The target is a putative pre-16S rRNA nuclease from Gammaproteobacteria.

Target sequence: MSDIKKYNRFLAFDYGEKRTGVATGNLTMQTTQALTVLSCHNDQPNWLDIESIINEWQVEAFVVGLPLNMDGSEQEITIKAKKFGNRLHGRFGLPLFFHDERLSSVEVKEYLFELGGYKKVCQDIDAYAAELILKSFFAENLY

Starting binder sequence: VPHAELPPSERRRERRRRRALARIELYLRIASLLLAGTSSKRSRANIIRITRKKIRRTIRKAQQ

This is the structural model for those sequences.
């Protein structure tokens, strides 16, 4: 039995140095929702904002996307994303899962970029990317 | 029917299918939100065209 199935309410992150996209979801209900984009200062989002989201949504676990190179190798942003995830775990004590976002992230960001002439989507791109991270995570761990 | 009884190659194929469906659901939901806020025939046609193209590509990749 996977540890993932012990939890229902997840908070997912599309980490970026300037902005971090945030999404929530429920594994049992198989639902996901883009929530917001957090501004980052010194490569970190405001931890109080994250704490508020955790409390509001009764979050049980974290998912952080790993922005790997297409060959699976790490790059500088991958290292920062891992560091961010480890800080989430250390600060809030909730289980942390990393999700390989190579192919799913590229395809969705291409779609969002093509739609980028439509105002609402441009403002929320990072939050939708976080939502796809969570959808992909749920899809891989159902079986 | 529990999928845990499938052979490994069929489990991999099922995971690809589920990931593709997750992407398609997201694309349709984003398109739905944009269409609800868009009245121009040209803009609506573009949203539909771009979304249909992405869905077809997603299906083709899942079948590889």
């Amino acid at each position: 039995m996977s540890d993932i199935k012990k939890y229902n309410r997840f908070l997912a992150f599309d980490y970026g140095e300037k902005r971090t996209g945030v999404a929530t979801g429920n594994l049992t209900m198989q639902t996901t929702q883009a929530l917001t984009v957090l501004s980052c200062h010194n490569d970190q989002p405001n931890w109080l904002d994250i704490e508020s989201i955790i409390n509001e949504w009764q979050v049980e676990a974290f998912v952080v996307g790993l922005p790997l190179n297409m060959d699976g190798s790490e790059q500088e942003i991958t290292i920062k994303a891992k560091k961010f995830g480890n800080r989430l775990h250390g600060r809030f004590g909730l289980p942390l899962f990393f999700h390989d976002e190579r192919l799913s992230s590229v395809e969705v960001k291409e779609y969002l970029f093509e739609l980028g002439g439509y105002k609402k989507v441009c403002q929320d791109i990072d939050a939708y990317a976080a939502e796809l991270i969570l959808k992909s995570f749920f899809a891989e761990n159902l079986y | 029917v529990p999928h845990a009884e499938l052979p490994p190659s069929e489990r991999r194929r099922e995971r690809r299918r589920r990931r593709a469906l997750a992407r398609i659901e997201l694309y349709l939901r984003i398109a739905s939100l944009l269409l609800a806020g868009t009245s121009s025939k040209r803009s609506r046609a573009n949203i539909i065209r771009i979304t249909r193209k992405k869905i077809r590509r997603t299906i083709r990749k899942a079948q590889q």

All structures and binding outcomes here are computed predictions rather than measurements.

As a result of I47M, predicted affinity is neither gained nor lost. In the binder's second helix, Ile47 rests against target Tyr118, and methionine reaches target Leu115 as well. The added contact brings no evident benefit, so the starting design remains the reference, the best design so far and the parent of the next mutant.

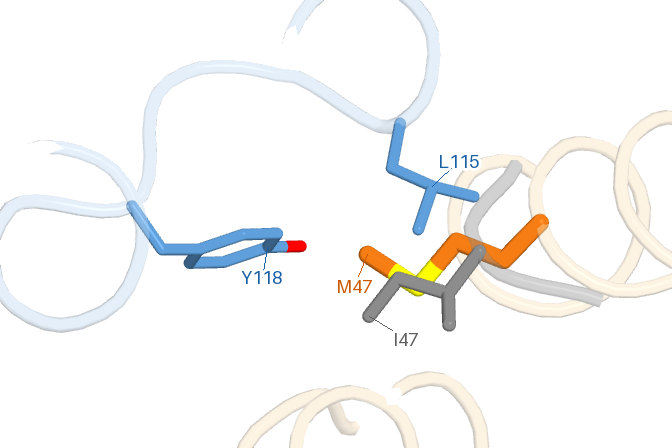
I47M beside target Leu115 and Tyr118, with the old side chain gray, the new one orange and target residues blue. Each close-up shows one of several predicted models, with close polar atoms joined by dashes; the description keeps to bonds found in a majority of the models.

Incorporating R23E/L26G/K61R is predicted to reduce affinity. In the reference's first helix, Arg23 forms a salt bridge with target Glu107 and Leu26 packs against target Leu132, while Lys61 in the second helix only grazes the target. The mutant cannot be placed reliably, so its contacts are unknown. Charge repulsion and lost hydrophobic packing are plausible causes.

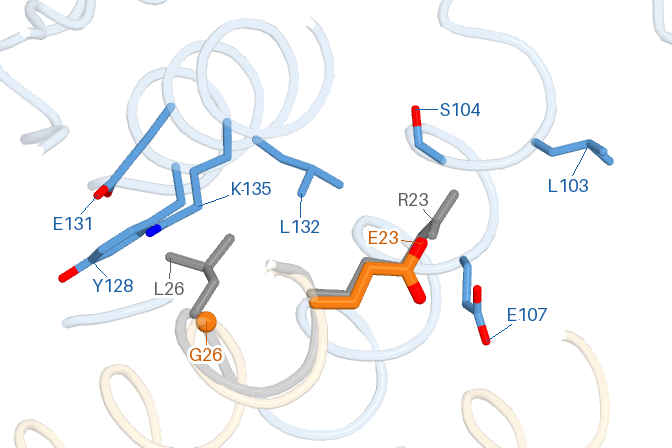
R23E and L26G, overlaid on the reference pose near target Glu107 and Leu132.

The K54H mutant is predicted to bind the target better. Lys54, in the binder's second helix, pairs with target Glu110 and lies against Tyr111. Histidine gives up the salt bridge but packs against both residues and hydrogen-bonds to target Glu114, suggesting that a compact polar ring suits this site. This mutant becomes the reference.

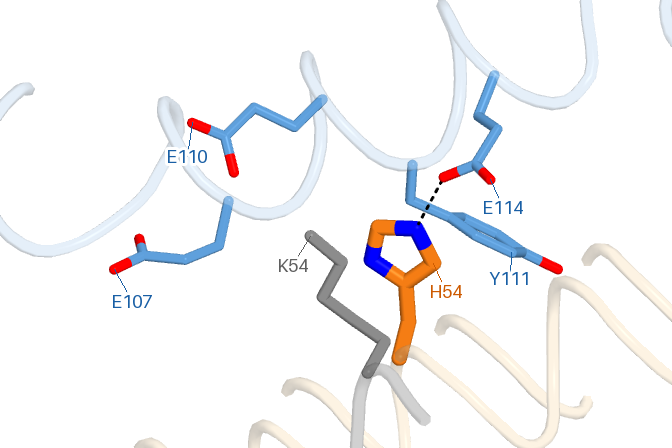
K54H among target Glu110, Tyr111 and Glu114.

Carrying R15T/R19A, the binder is expected to bind better than the reference. Both first-helix arginines form salt bridges with target Glu140, whereas neither replacement keeps a steady contact. The contacts do not explain the gain, and neither mutation can be credited alone. Both are carried forward.

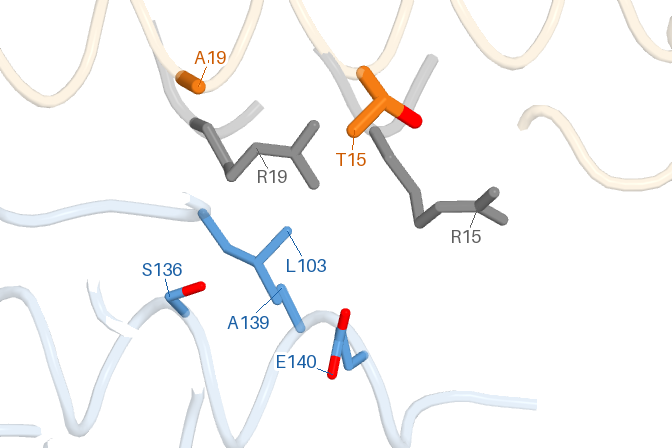
R15T and R19A near target Ser136 and Glu140.

Against the target, H3L makes for an essentially unchanged binder in the prediction. His3, in the binder's N-terminal loop, has no lasting contact, and leucine only brushes target Tyr143. Binder Leu26 also loses its packing against target Leu132. The reference stands.

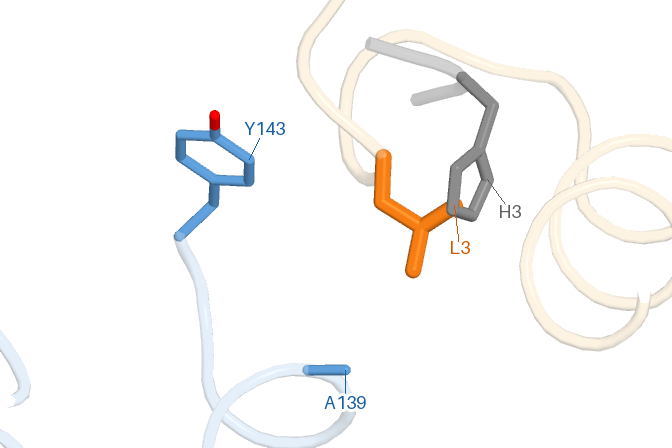
H3L near target Ala139 and Tyr143.

As a result of A19H, modelled affinity stays about level. Histidine reaches from the first helix to target Ser136 and Glu140, which alanine does not, but binder Leu26 again parts from target Leu132. The changes may offset each other, and the mutation is not kept.

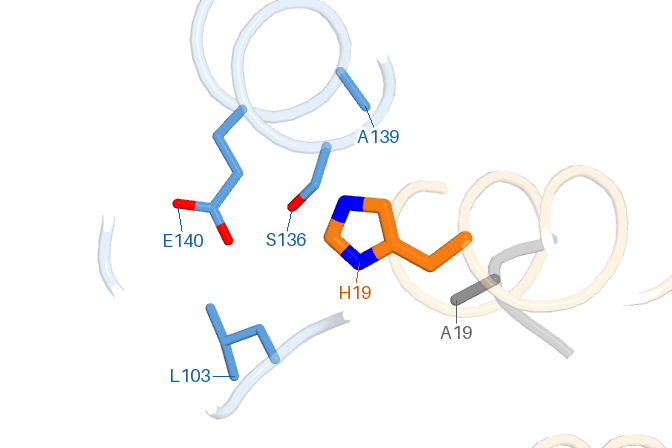
A19H facing target Ser136 and Glu140.

Incorporating I50K/H54I is predicted to reduce affinity sharply. Binder Ile50, in the second helix, sits among target Tyr111, Glu114, Leu115 and Tyr118, and lysine loses both tyrosines. Isoleucine at 54 retains only target Tyr111, forfeiting the hydrogen bond to Glu114. A charge in a largely hydrophobic site, the missing polar contact or both could be responsible.

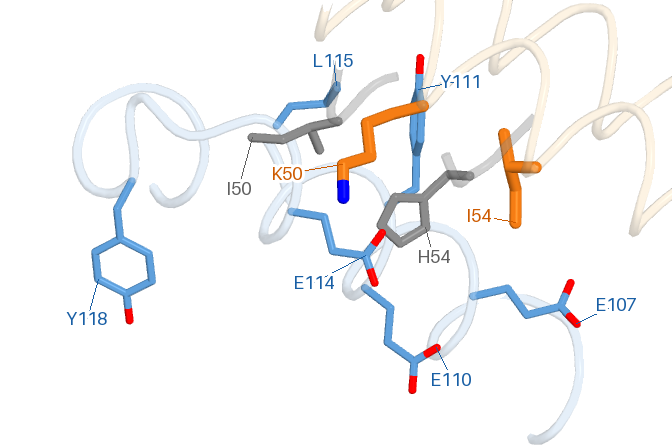
I50K and H54I against target Tyr111, Glu114, Leu115 and Tyr118.

The H3L/A19H/R29K mutant binds the target better in the model. Binder Leu3 now touches target Glu140, while His19 hydrogen-bonds to that glutamate and packs against target Ser136. In the first helix, Lys29 preserves arginine's salt bridge with target Glu131, adds a hydrogen bond to the backbone of target Thr32 and avoids arginine's close approach to the like charge of target Lys135. Since H3L and A19H are each neutral alone, the gain may come from R29K or from the combination. All three enter the reference.

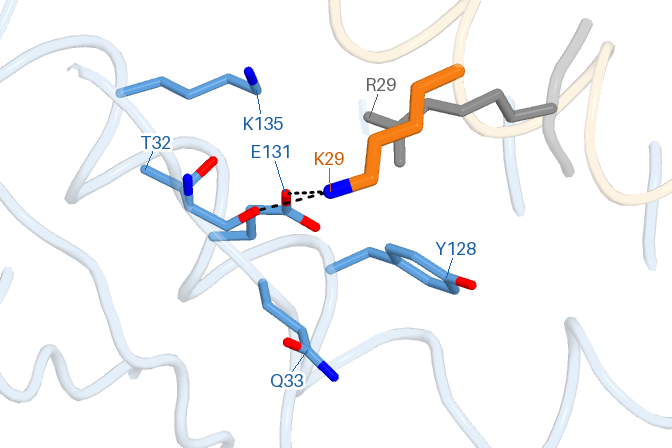
R29K near target Thr32, Glu131 and Lys135.

Carrying L34W, the binder is predicted to bind like the reference. Leu34, in its first helix, contacts target Leu115 and Val121, and tryptophan exchanges Val121 for Tyr128. Binder Ser43 and Ile47 meanwhile lose target Tyr118, so the larger ring seems merely to redistribute packing. Leucine stays.

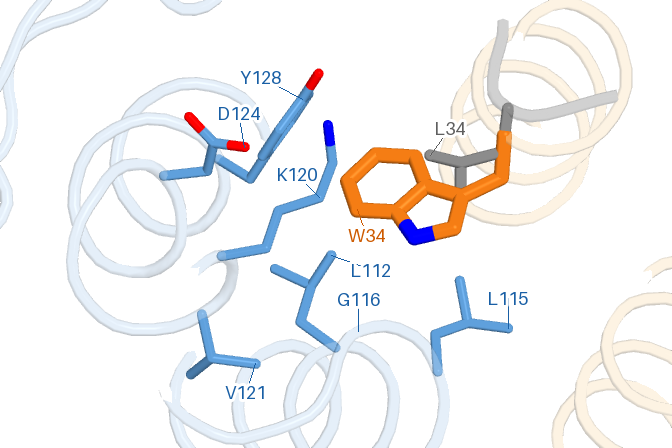
L34W among target Leu115, Val121 and Tyr128.

Against the target, P2L/R18P makes for a worse predicted binder. In the binder's loop, Pro2 lies against target Tyr143, which leucine scarcely reaches. Binder Arg18 packs against target Ala139 and hydrogen-bonds to its backbone, whereas proline only grazes it. Proline may also distort the first helix, although the two mutations' effects are not separated.

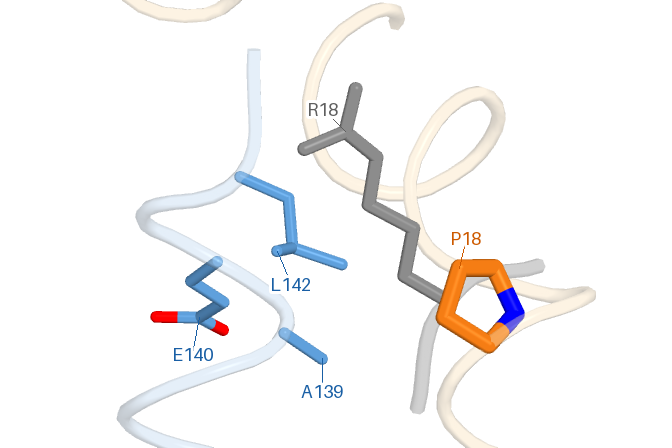
R18P beside target Ala139, Glu140 and Leu142.

As a result of A22G/L26F/Y27W, predicted affinity is lost. All three lie in the first helix. Glycine gives up alanine's contact with target Lys135, and phenylalanine shifts from target Glu131 and Lys135 toward Val108, Tyr128 and Ala129. Tryptophan keeps target Tyr111 but lacks tyrosine's hydrogen bond to the target Glu107 backbone. A more flexible helix or poorly fitting rings could account for the decline.

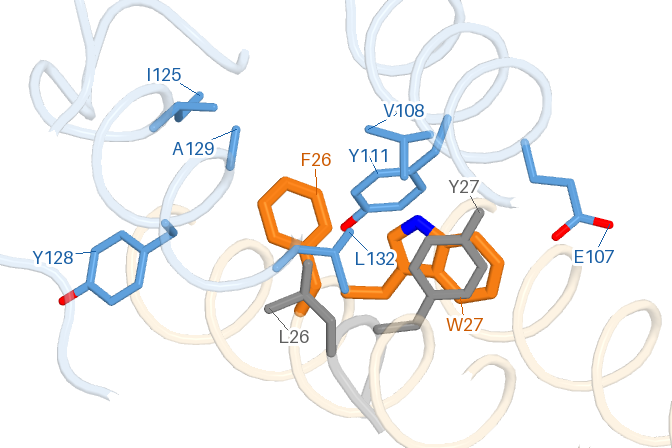
L26F and Y27W near target Glu107, Val108, Tyr111 and Tyr128.

Incorporating R23F/H54M is expected to reduce affinity greatly. Binder Arg23 pairs with target Glu107 and hydrogen-bonds to the backbone of target Leu103. Phenylalanine packs in the same place but can make neither bond. Methionine at 54 keeps target Tyr111 while losing Glu110 and Glu114. Both mutations remove polar partners from an acidic surface, a likely source of the penalty.

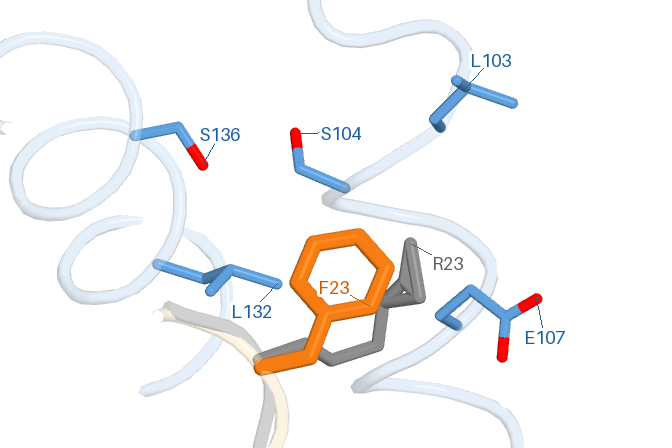
R23F among target Leu103, Ser104, Glu107 and Leu132.

The V1H/H19R/R57K mutant is predicted to bind about as well as the reference. The binder's first residue loses its backbone hydrogen bond with target Tyr143, while Arg19 forms a salt bridge with target Glu140 and bonds to the backbone of target Asp100. In the second helix, Lys57 maintains arginine's pairing with target Glu110. These exchanges appear to balance, and none is retained.

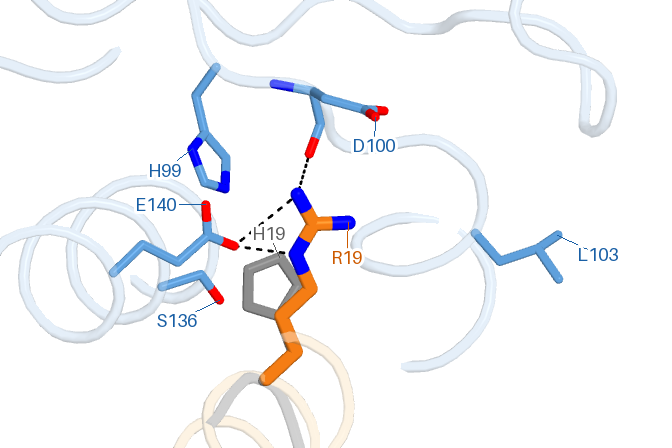
H19R near target Asp100, Ser136 and Glu140.

Carrying R18W, the binder matches the reference closely in computed affinity. Tryptophan trades the hydrogen bond to target Ala139 for broader packing across target Lys135, Ser136 and Ala139, which may compensate. The reference keeps arginine.

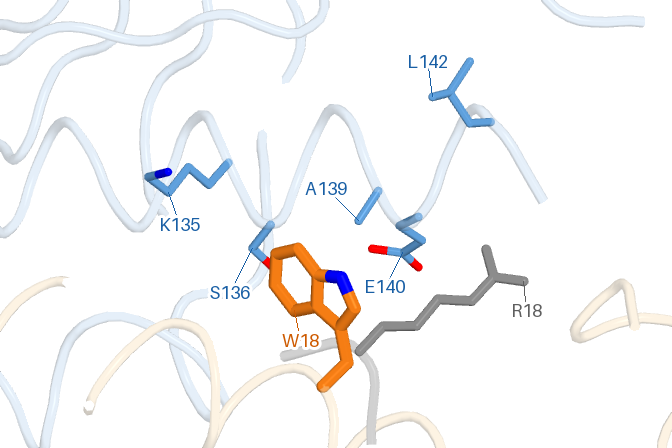
R18W against target Lys135, Ser136 and Ala139.

Against the target, R12E/T38P makes for a binder of similar predicted strength. Position 12 is in the binder's first helix and position 38 in a loop. Neither holds a steady target contact before or after mutation, which probably explains the tolerance. Neither change is adopted.

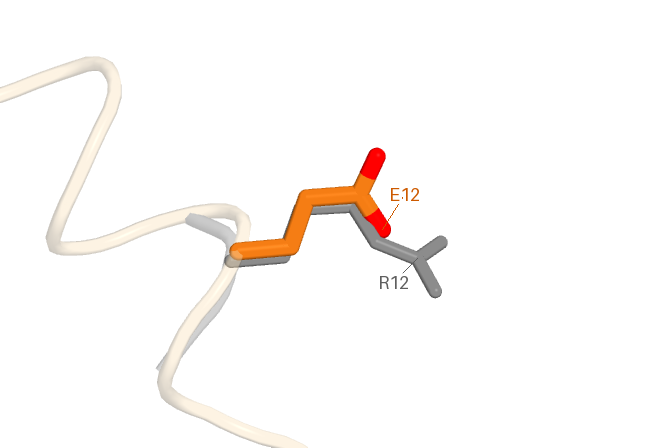
R12E, with no target residue close enough to be drawn.

As a result of R23K, expected affinity is neither gained nor lost. Lysine drops the hydrogen bond to target Leu103 but preserves the salt bridge with target Glu107 and packing against Leu132. Positive charge on a long side chain may therefore matter more here than that hydrogen bond. The reference is unchanged.

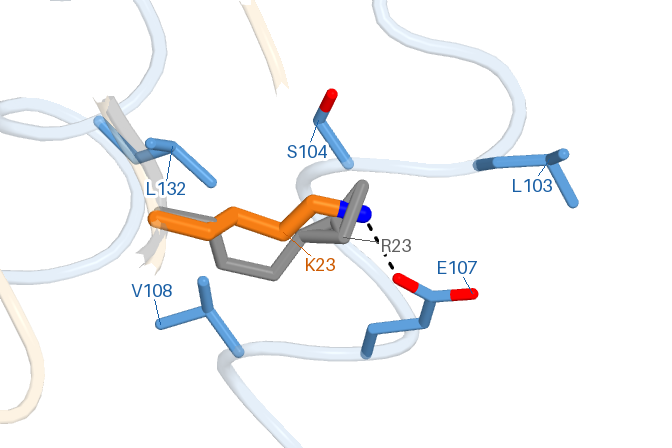
R23K near target Leu103, Glu107 and Leu132.

Incorporating Y27F/H54L/T58I causes a large drop in predicted affinity. Without its hydroxyl, binder residue 27 no longer bonds to the target Glu107 backbone. Leucine at 54 contacts only target Tyr111, and position 58, also in the second helix, loses a marginal contact. Binder Arg57 and Lys61 lose their salt bridges too. Lost polar contacts again offer an explanation, though no single mutation is isolated.

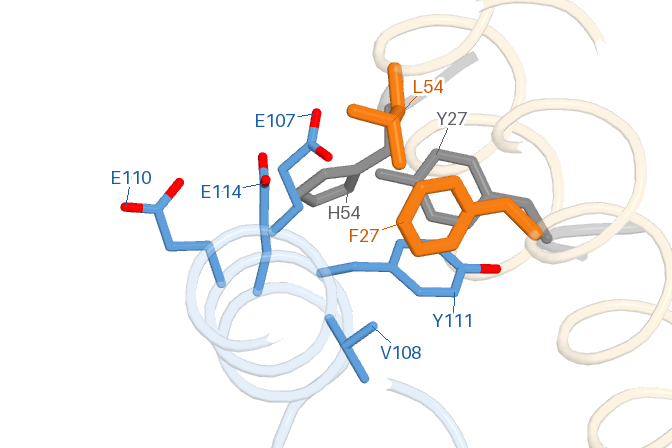
Y27F and H54L near target Glu107, Glu110, Tyr111 and Glu114.

Carrying I30S/R57K, the binder is predicted to bind worse than the reference. Its first-helix Ile30 nestles among target Tyr111, Leu112 and Tyr128, which the small, polar serine hardly reaches. R57K preserves the bridge to target Glu110 and also appears in a neutral mutant, so lost packing at position 30 is the likelier cause.

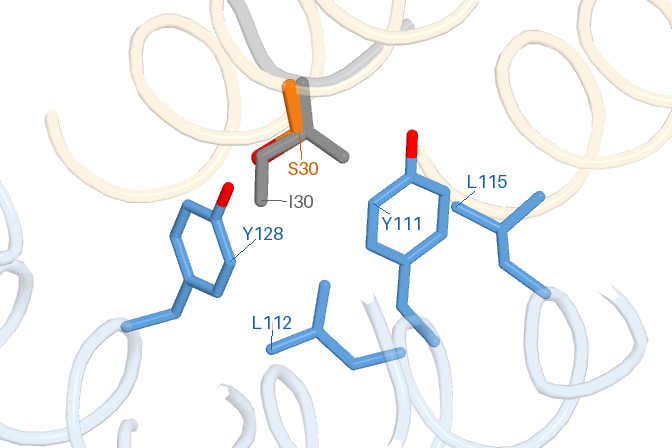
I30S facing target Tyr111, Leu112 and Tyr128.

Against the target, S43P leaves predicted binding about the same. Binder Ser43, in the second helix, touches target Tyr118 and hydrogen-bonds to it through the backbone. Proline loses the packing but keeps the bond, which may suffice. Serine is retained.

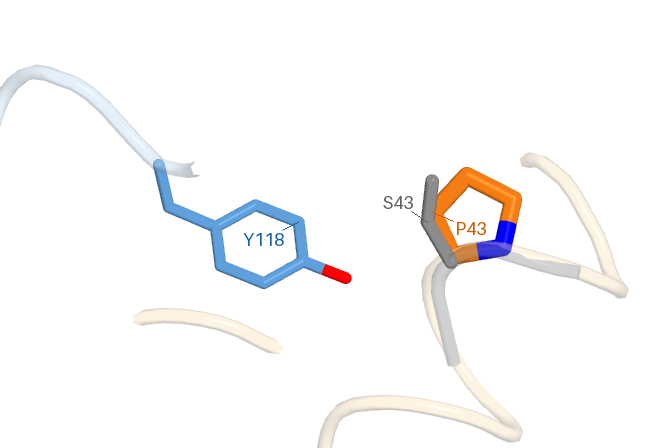
S43P beside target Tyr118.

The best design overall is the reference established by H3L/A19H/R29K. It differs from the start by H3L/R15T/R19H/R29K/K54H and is predicted to bind far better, with a confidently modelled interface.

Final binder sequence: VPLAELPPSERRRETRRRHALARIELYLKIASLLLAGTSSKRSRANIIRITRKHIRRTIRKAQQ

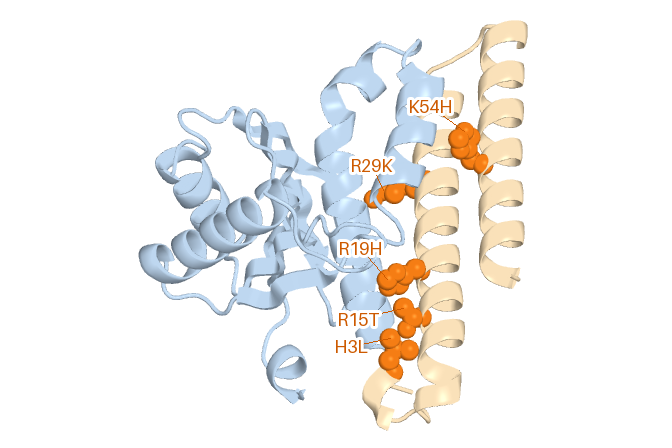
The final complex, with the target pale blue, the binder pale orange and side chains that differ from the start as orange spheres.

The predictions favor a binder that covers the target's hydrophobic patch and supplies polar partners to the glutamates beside it. Binder Leu26, Tyr27, Ile30, Leu34 and Ile50 provide much of that cover, over target Tyr111, Leu112, Leu115, Tyr128 and Leu132. The clearest single preference is histidine at binder position 54, which combines packing against target Tyr111 with a hydrogen bond to Glu114. The favored designs also have arginine or lysine at 23 for target Glu107 and keep the hydroxyl of binder Tyr27. Binder Lys29, paired with target Glu131, is favored in company with Leu3 and His19, whereas salt bridges to target Glu140 appear dispensable.

The predictions argue most strongly against hydrophobic replacement of binder His54, which features in every large loss, although always alongside other mutations. With the same caveat, they disfavor an acidic or aromatic residue at binder position 23, lysine at 50, serine at 30, and glycine or proline along the contacting face of the first helix. Changing to tryptophan at 18 or 34, or to methionine at 47, reaches new target residues without improving predicted affinity.